# Tuning a minibinder against a Roadblock/LAMTOR2 domain protein

The target is a Roadblock/LAMTOR2 domain-containing protein from Propionibacteriaceae.

Target sequence: MTVLNVAQRREKKTEELRRVVAQLREHVPELYGVMVASIDGLAIAHDFPEEDAERMAAMAATALGLGNRITERSNLGELREAVIYGERGHLVVYSAGSDVVLVFTGPSRSNLGLMRVEARAAAVEIKQILSLDEDEPAEPAGESA

Starting binder sequence: MKIVFELDDGRRLQFERDDDGGVDIRLYAADSDDIIAHERLDLDDDDDDLDDIVELAIAFLIRILNQ

Co-folded model of the target and the binder:
């Protein structure tokens, strides 16, 4: 049995997130790109060109942060998604846990219904990947006392 | 440019800014295009800060929803 340290757990999670990105692109081939980002605007796993990834992560974090501020302070309910409609397409941001967002882009007239179904499934998987070690044992696994 | 926030219950909060400086805020019903509430914010040049727009939106929503 292998006990992973913090850095190894982070790298394993990143690899699993890259798999989720790839699977989403396979399931919804019309997407221009997919990203998992932090709420602080840092791209974690994505298939965009790097110059676009930084900008999109920042935009996604800002949009979700604004939506959360509004809904929380107005007692309006929980935010499910934010969509930015632009001239070249849509940018969709889904919450995937307390610190992470799922971001994807597609053409302006894309099938948002299919995208949402697949995005919801991906967000659940991302939450599971990130929550696997939230209940780490207080003491090392191994021999009993 | 238009931003839409969808809530867990299916209602949608839409912000739309045109080139003339106004921001339309609309709250749509969960399963239709029925408008529950609508407000247009006319922004001064001094009120272009994103935080100012958010605070105005929050004040509007509190007024509408908490009657």
């Amino acid at each position: 049995m292998t006990v992973l340290n913090v850095a190894q757990r982070r790298e394993k999670k990143t690899e699993e997130l890259r798999r989720v990105v790839a699977q989403l692109r396979e399931h919804v081939p019309e997407l221009y790109g997919v990203m998992v980002a932090s709420i602080d605007g840092l791209a974690i796993a994505h298939d965009f060109p790097e110059e676009d990834a930084e900008r999109m992560a920042a935009m996604a974090a800002t949009a979700l942060g604004l939506g959360n501020r509004i809904t929380e302070r107005s007692n309006l309910g929980e935010l499910r998604e934010a969509v930015i409609y632009g001239e070249r397409g849509h940018l969709v941001v889904y919450s995937a846990g307390s610190d992470v967002v799922l971001v994807f882009t597609g053409p302006s007239r894309s099938n948002l219904g299919l995208m949402r179904v697949e995005a919801r499934a991906a967000a659940v998987e991302i939450k599971q990947i990130l929550s696997l070690d939230e209940d780490e044992p207080a003491e090392p696994a191994g021999e009993s006392a | 440019m238009k931003i839409v926030f969808e809530l867990d219950d299916g209602r949608r909060l839409q912000f739309e800014r045109d080139d003339d400086g106004g921001v339309d805020i609309r709250l749509y019903a969960a399963d239709s295009d029925d408008i529950i509430a609508h407000e247009r914010l006319d922004l001064d040049d001094d009120d272009d800060d994103l935080d100012d727009i958010v605070e105005l939106a929050i004040a509007f929503l509190i007024r509408i929803l908490n009657q």

All structures and binding effects described here are computed predictions, not measurements.

## The first strand and the helix

The binder's Met1 rests on the target's Ile84, Asp9 and Gly10 graze its Arg80, and Leu61 meets its Ser74 and Leu76. If M1F/D9E/G10F/L61W is made, does binding suffer?

Yes, predicted binding suffers badly, and no reliable bound arrangement emerges. All four side chains grow, so crowding is plausible, but no single change can be blamed.

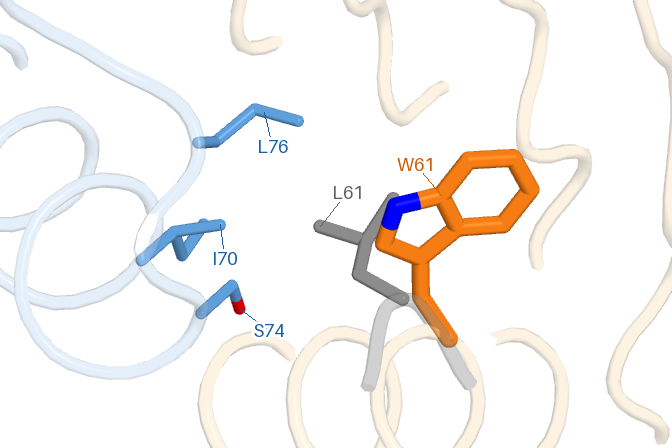
L61W laid onto the earlier design's pose by Ile70, Ser74 and Leu76, with the old side chain gray, the new one orange and the target's residues blue. Dashes in these pictures mark polar contacts in a single prediction; only those that persist from model to model count as bonds in the text.

The binder's Lys2 lies against the target's Tyr85 and pairs with it through backbone hydrogen bonding. Leu13 brushes the target's Ile70, Ile62 its Arg73 and Ser74, and Leu65 sits on its Leu76. Does K2R/L13V/I62M/L65I give a firmer hold?

No, the predicted hold is about the same. Arg2 keeps the pairing, Val13 skims the target's Leu76, and Met62 and Ile65 settle on its Ser74. These conservative swaps seem tolerated.

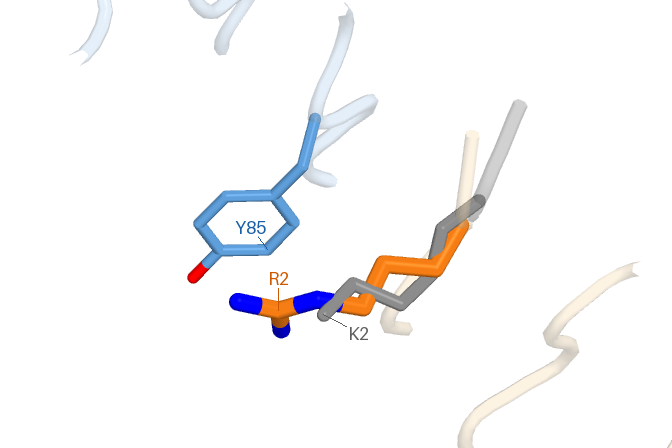
K2R beside the target's Tyr85.

Which way does K2R alone, at the binder's contact with the target's Tyr85, shift affinity?

Neither way; affinity is likely unchanged. Arginine, also long and positive, makes the same contacts as lysine.

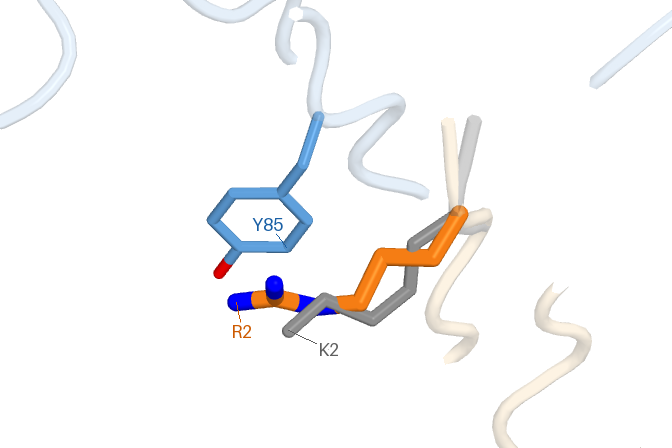
K2R and the target's Tyr85.

The binder's Leu7 nestles among the target's Thr71, Leu76 and Leu79, while Asp8 pairs with its Glu78 backbone and forms a salt bridge with its Arg80. Does M1Q/L7F/D8Q/L65Y, which also alters the contacts with the target's Ile84 and Leu76, hurt binding?

No, predicted binding holds steady. Phe7 adds the target's Glu78 to its neighbors, and Gln8 keeps the backbone bonds without the salt bridge. Gln1 drifts toward the target's Tyr85 and Tyr65 to its Asn75. Gains and losses may cancel.

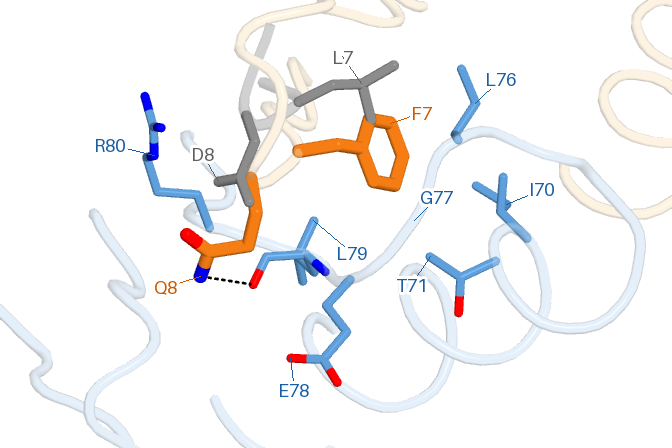
L7F and D8Q by the target's Thr71, Leu76, Glu78 and Arg80.

Would K2N, replacing the lysine against the target's Tyr85, tighten the hold?

No, the modelled hold stays similar. Asn2 pairs and packs as lysine does, suggesting that a positive charge is unnecessary here. The binder's Met1 contact and Asp8 salt bridge disappear at no evident cost.

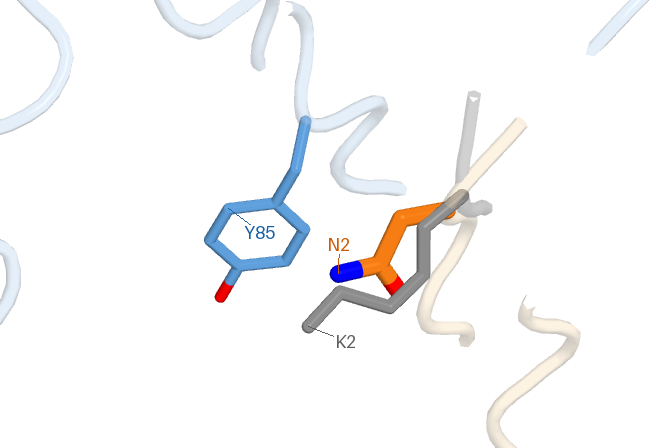
K2N next to the target's Tyr85.

Where does K2L/D8H move affinity, given that the old residues touch the target's Tyr85, Glu78 and Arg80?

Downward; affinity likely drops. Leu2 retains its contacts, while His8 loses both the salt bridge and a hydrogen bond with the target's Arg80. The previous round tolerates losing that bridge, so the hydrogen bond may matter more, though neither change is isolated.

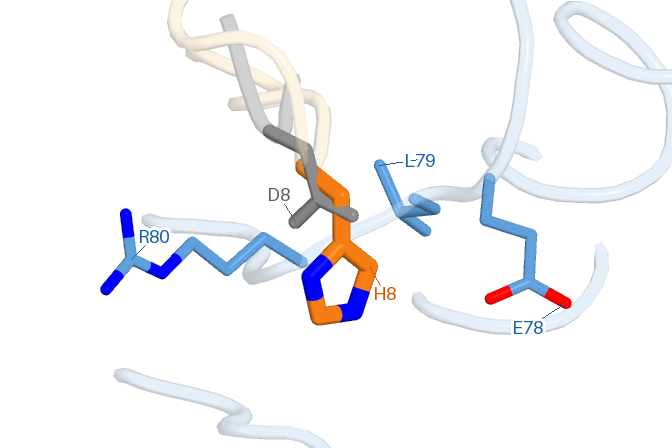
D8H by the target's Glu78, Leu79 and Arg80.

## The two strands and the target's loop

The binder's Phe15, on the second strand, leans on the target's Ile70, and Leu7 borders its Thr71, Leu76 and Leu79. If L7F/F15K is made, does binding weaken?

No, it is predicted to stay level. Lys15 makes no lasting contact, but the binder's Phe7 and Phe5 now reach the target's Ile70, perhaps making up for the missing ring.

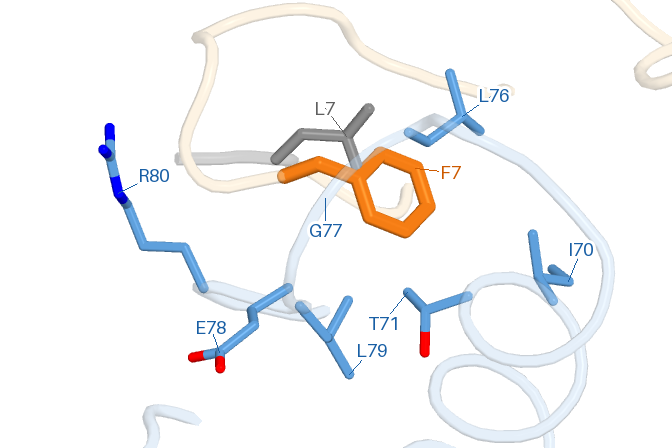
L7F among the target's Ile70, Thr71, Leu76 and Leu79.

The binder's Val4 pairs with the target's Val83 and touches its Tyr85. Leu13 and Phe15 lie by its Ile70, and Leu27, on the third strand, grazes its Leu76. Does V4I/L13Y/F15W/L27I strengthen the grip?

No, the predicted grip is far weaker, and the binder cannot be placed with confidence. Larger side chains may disturb its sheet, but without a dependable pose this is conjecture.

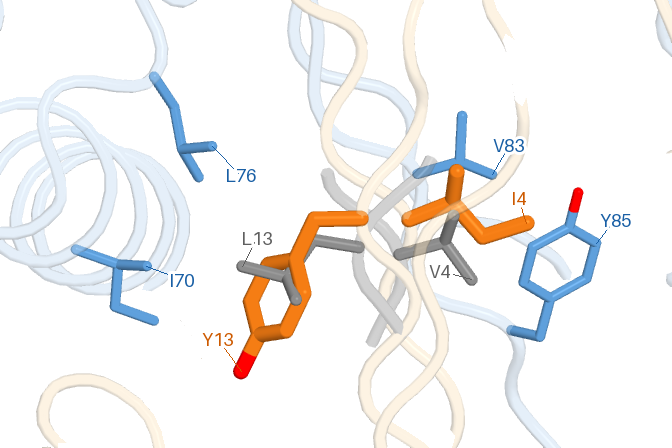
V4I and L13Y near the target's Ile70, Leu76, Val83 and Tyr85.

In which direction does L7V, at the contact with the target's Thr71, Leu76 and Leu79, shift affinity?

Upward; affinity likely rises, and L7V enters the working design. Val7 trades the target's Leu79 for its Gly77 and Glu78. The binder's Asp8 loses its salt bridge but gains a hydrogen bond to the target's Glu78 backbone, and Leu27 settles onto the target's Leu76. Valine favors strands, and its compact shape may seat this one better against the loop.

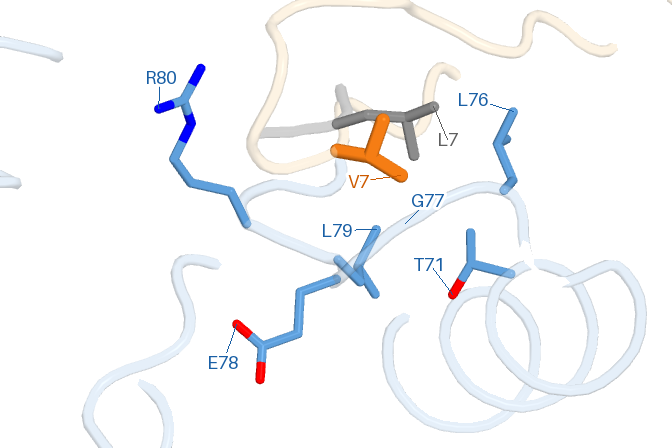
L7V by the target's Thr71, Leu76, Gly77 and Glu78.

The binder's Glu6 pairs with the backbone of the target's Arg80 and Glu81 and makes a salt bridge with that arginine. Would binding suffer with E6P?

Yes, severely in the prediction, which yields no trustworthy complex. Proline lacks an amide hydrogen and restricts the backbone, so it probably breaks the strand pairing.

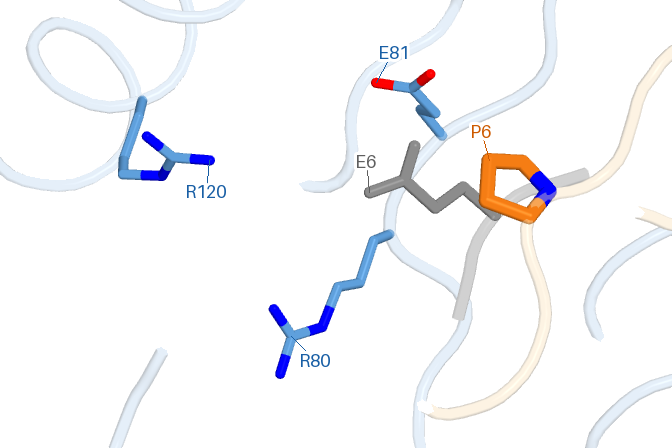
E6P by the target's Arg80, Glu81 and Arg120.

## The helix and the sheet behind it

The binder's Ile3 rests on the target's Ile84, and Val54 on its Arg69 and Ile70. Does I3L/V54A hold the target more firmly?

Yes, the predicted hold is firmer, and the working design takes both changes. Leu3 lightly touches the target's Leu66, Val83 and Ile84. Ala54 keeps valine's partners, and the binder's Ala57 now reaches the target's Ile70. Small, helix-favoring alanine may let the helices draw closer, although its contribution is not isolated.

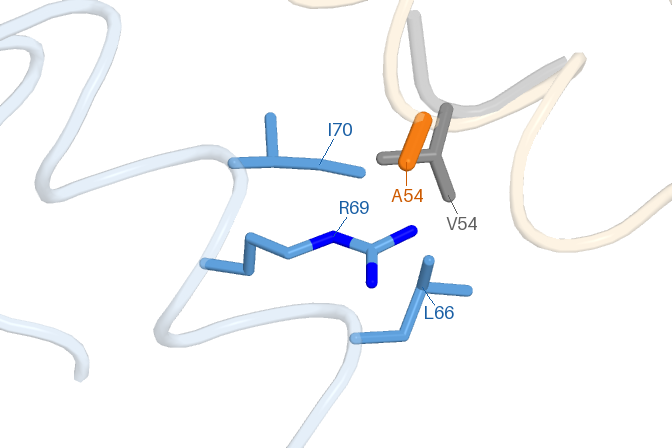
V54A facing the target's Leu66, Arg69 and Ile70.

The binder's Leu27 now sits against the target's Leu76. Which way does L27P move affinity?

Downward; affinity likely falls. Pro27 has no stable contact, although the binder's Arg11 moves against the target's Leu76. Losing hydrophobic cover and distorting the third strand could both contribute.

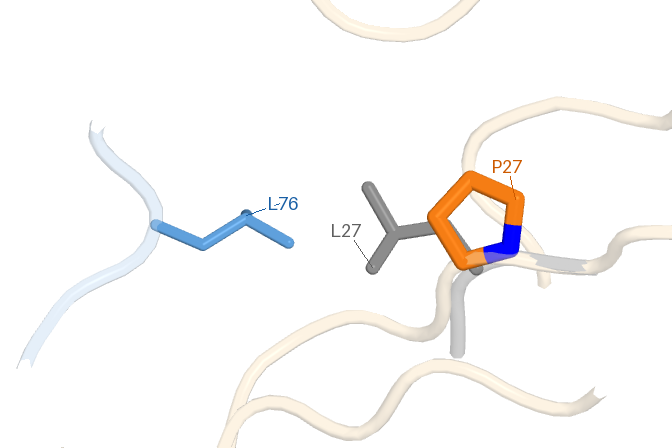
L27P near the target's Leu76.

The binder's Lys2 meets the target's Tyr85 and Leu61 its Ser74, while Tyr28 and Asp44 make no lasting contact. If K2R/Y28I/D44P/L61V is made, is binding harmed?

No, predicted binding improves, and all four changes join the working design. Val61 touches the target's Ser74 and Leu76, and the binder's Ile62 also reaches that serine. K2R is neutral alone, so closer helix packing is a plausible cause, but Ile28 and Pro44, still out of contact, could act through the fold.

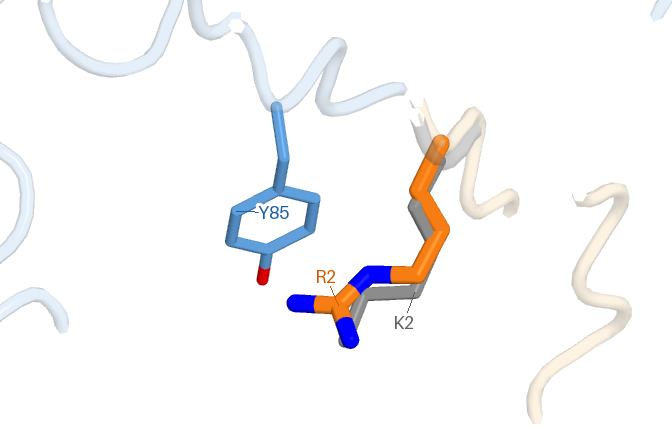
K2R alongside the target's Tyr85.

The binder's Arg11 hydrogen-bonds to the target's Leu76 backbone, and Ile58 spans its Ile70, Arg73 and Ser74. Would R11S/I58Y give a tighter hold?

No, the modelled hold is much looser. Ser11 loses contact, Tyr58 keeps only the target's Arg73, and the binder's Glu55 loses its salt bridge to the target's Arg69. The ring may push the helices apart, though the lost arginine could share the blame.

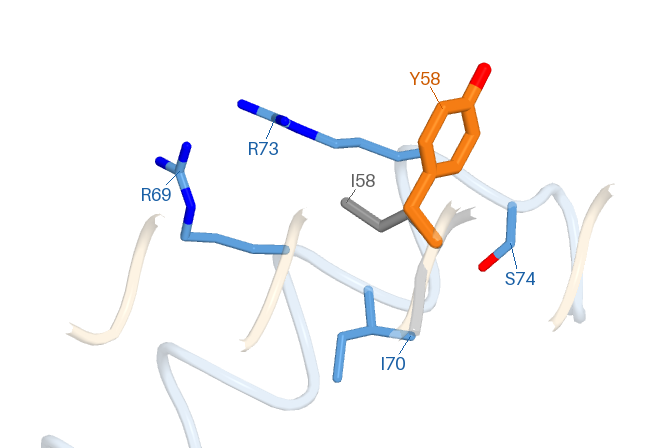
I58Y by the target's Arg69, Ile70, Arg73 and Ser74.

## Along the paired strand

The binder's Arg2 meets the target's Tyr85, Leu3 skims its Ile84 and nearby residues, Glu6 bridges to its Arg80, and Asp8 bonds to its Glu78 and Arg80. How does R2K/L3I/E6R/D8E shift affinity?

In neither direction; it is likely unchanged. Lys2 and Ile3 regain their starting contacts, and Glu8 keeps its pairing with the target's Glu78. Arg6 preserves the backbone bonds and forms a salt bridge with the target's Glu81, despite nearing its Arg116. With both charges available, this site may accept either sign.

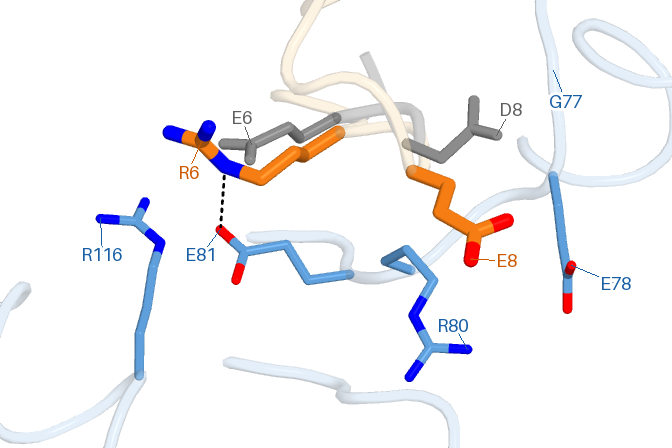
E6R and D8E by the target's Glu78, Arg80, Glu81 and Arg116.

Does binding suffer if R2Y/E6D replaces the residues that meet the target's Tyr85 and Arg80?

Yes, predicted binding falls sharply. Both keep their backbone pairing, but Asp6 forms no salt bridge and remains near the target's negative Glu81. Aspartate may be too short to offset that repulsion, though an effect of Tyr2 cannot be excluded.

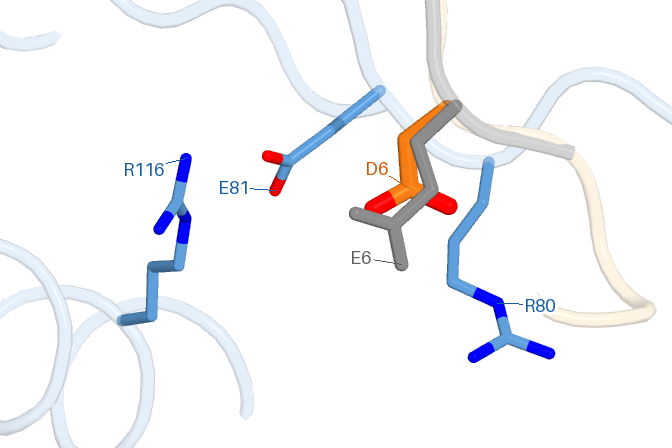
E6D by the target's Arg80, Glu81 and Arg116.

The binder's Val7 touches the target's Thr71 and Leu76 through Glu78, and Asp8 bonds to that glutamate's backbone. Does R2K/L3I/V7T/D8P, which also restores the starting residues by the target's Tyr85 and Ile84, firm up the hold?

No, the predicted hold is far weaker. Thr7 keeps only the target's Thr71 and Leu76, and Pro8 loses the pairing with its Glu78. The binder's Arg11 also loses its hydrogen bond. Since R2K/L3I appears in an earlier neutral round, the polar threonine and the proline are the likelier causes.

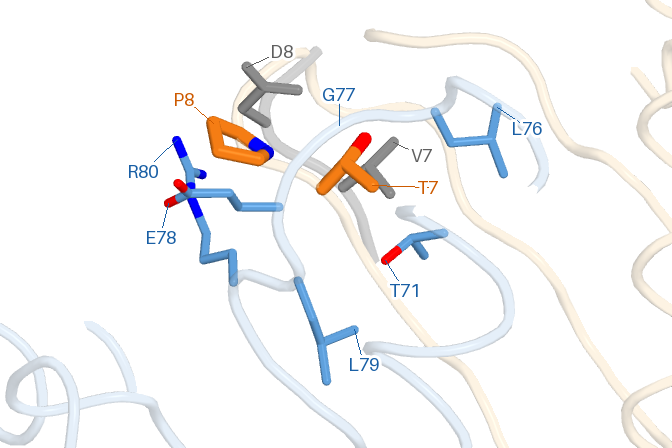
V7T and D8P by the target's Thr71, Leu76, Glu78 and Arg80.

Which way does R2K/L3I/V7A/D47R move affinity, with the same two reversions, another change to Val7 at the target's loop, and one at the binder's noncontacting Asp47?

Steeply downward, according to the prediction. Ala7 reaches only the target's Leu76, from which the binder's Arg11 and Leu65 disengage. Alanine probably underfills the site, although Arg47, still out of contact, might act indirectly.

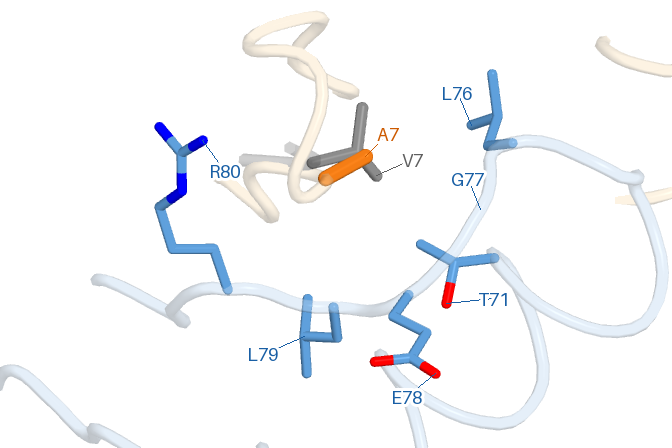
V7A by the target's Thr71, Leu76, Gly77 and Glu78.

## What the target wants

The best design overall combines L7V, I3L/V54A and K2R/Y28I/D44P/L61V, and is predicted to bind far better than the starting binder, with a confidently modelled interface.

Final sequence: MRLVFEVDDGRRLQFERDDDGGVDIRLIAADSDDIIAHERLDLPDDDDDLDDIAELAIAFVIRILNQ

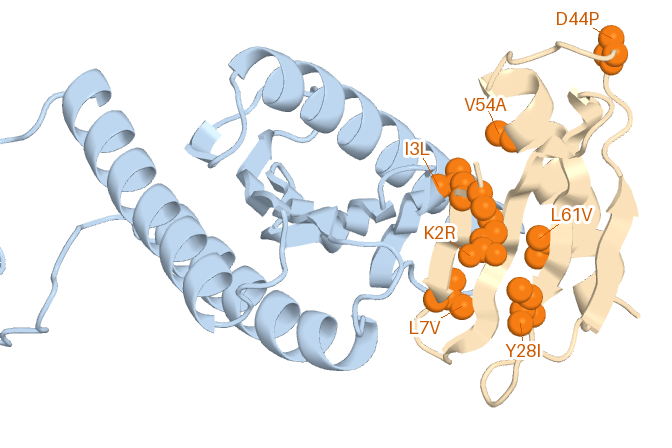
The final complex, with the target pale blue, the binder pale orange and side chains that differ from the start as orange spheres.

The predictions favor an unbroken first strand whose positions 2, 4, 6 and 8 pair with the target's backbone from Tyr85 back to Glu78. Binder position 2 accepts lysine, arginine or asparagine, and position 6 appears to suit a long, charged side chain. Phe5 covers the target's hydrophobic patch around Leu66. Valine does best at position 7, with Arg11 and Leu27 also engaging the target's Leu76.

On the binder's helix, the favored designs place compact Ala54 and Val61 around Ile58, while Asp51 and Glu55 meet the target's Arg69, and Glu55 also its Arg73.

The predictions argue against proline at binder positions 6 and 27. With less certainty, since these changes come in groups, they also disfavor aspartate at 6, alanine or threonine at 7, histidine or proline at 8, and large aromatic rings at 58 and 61.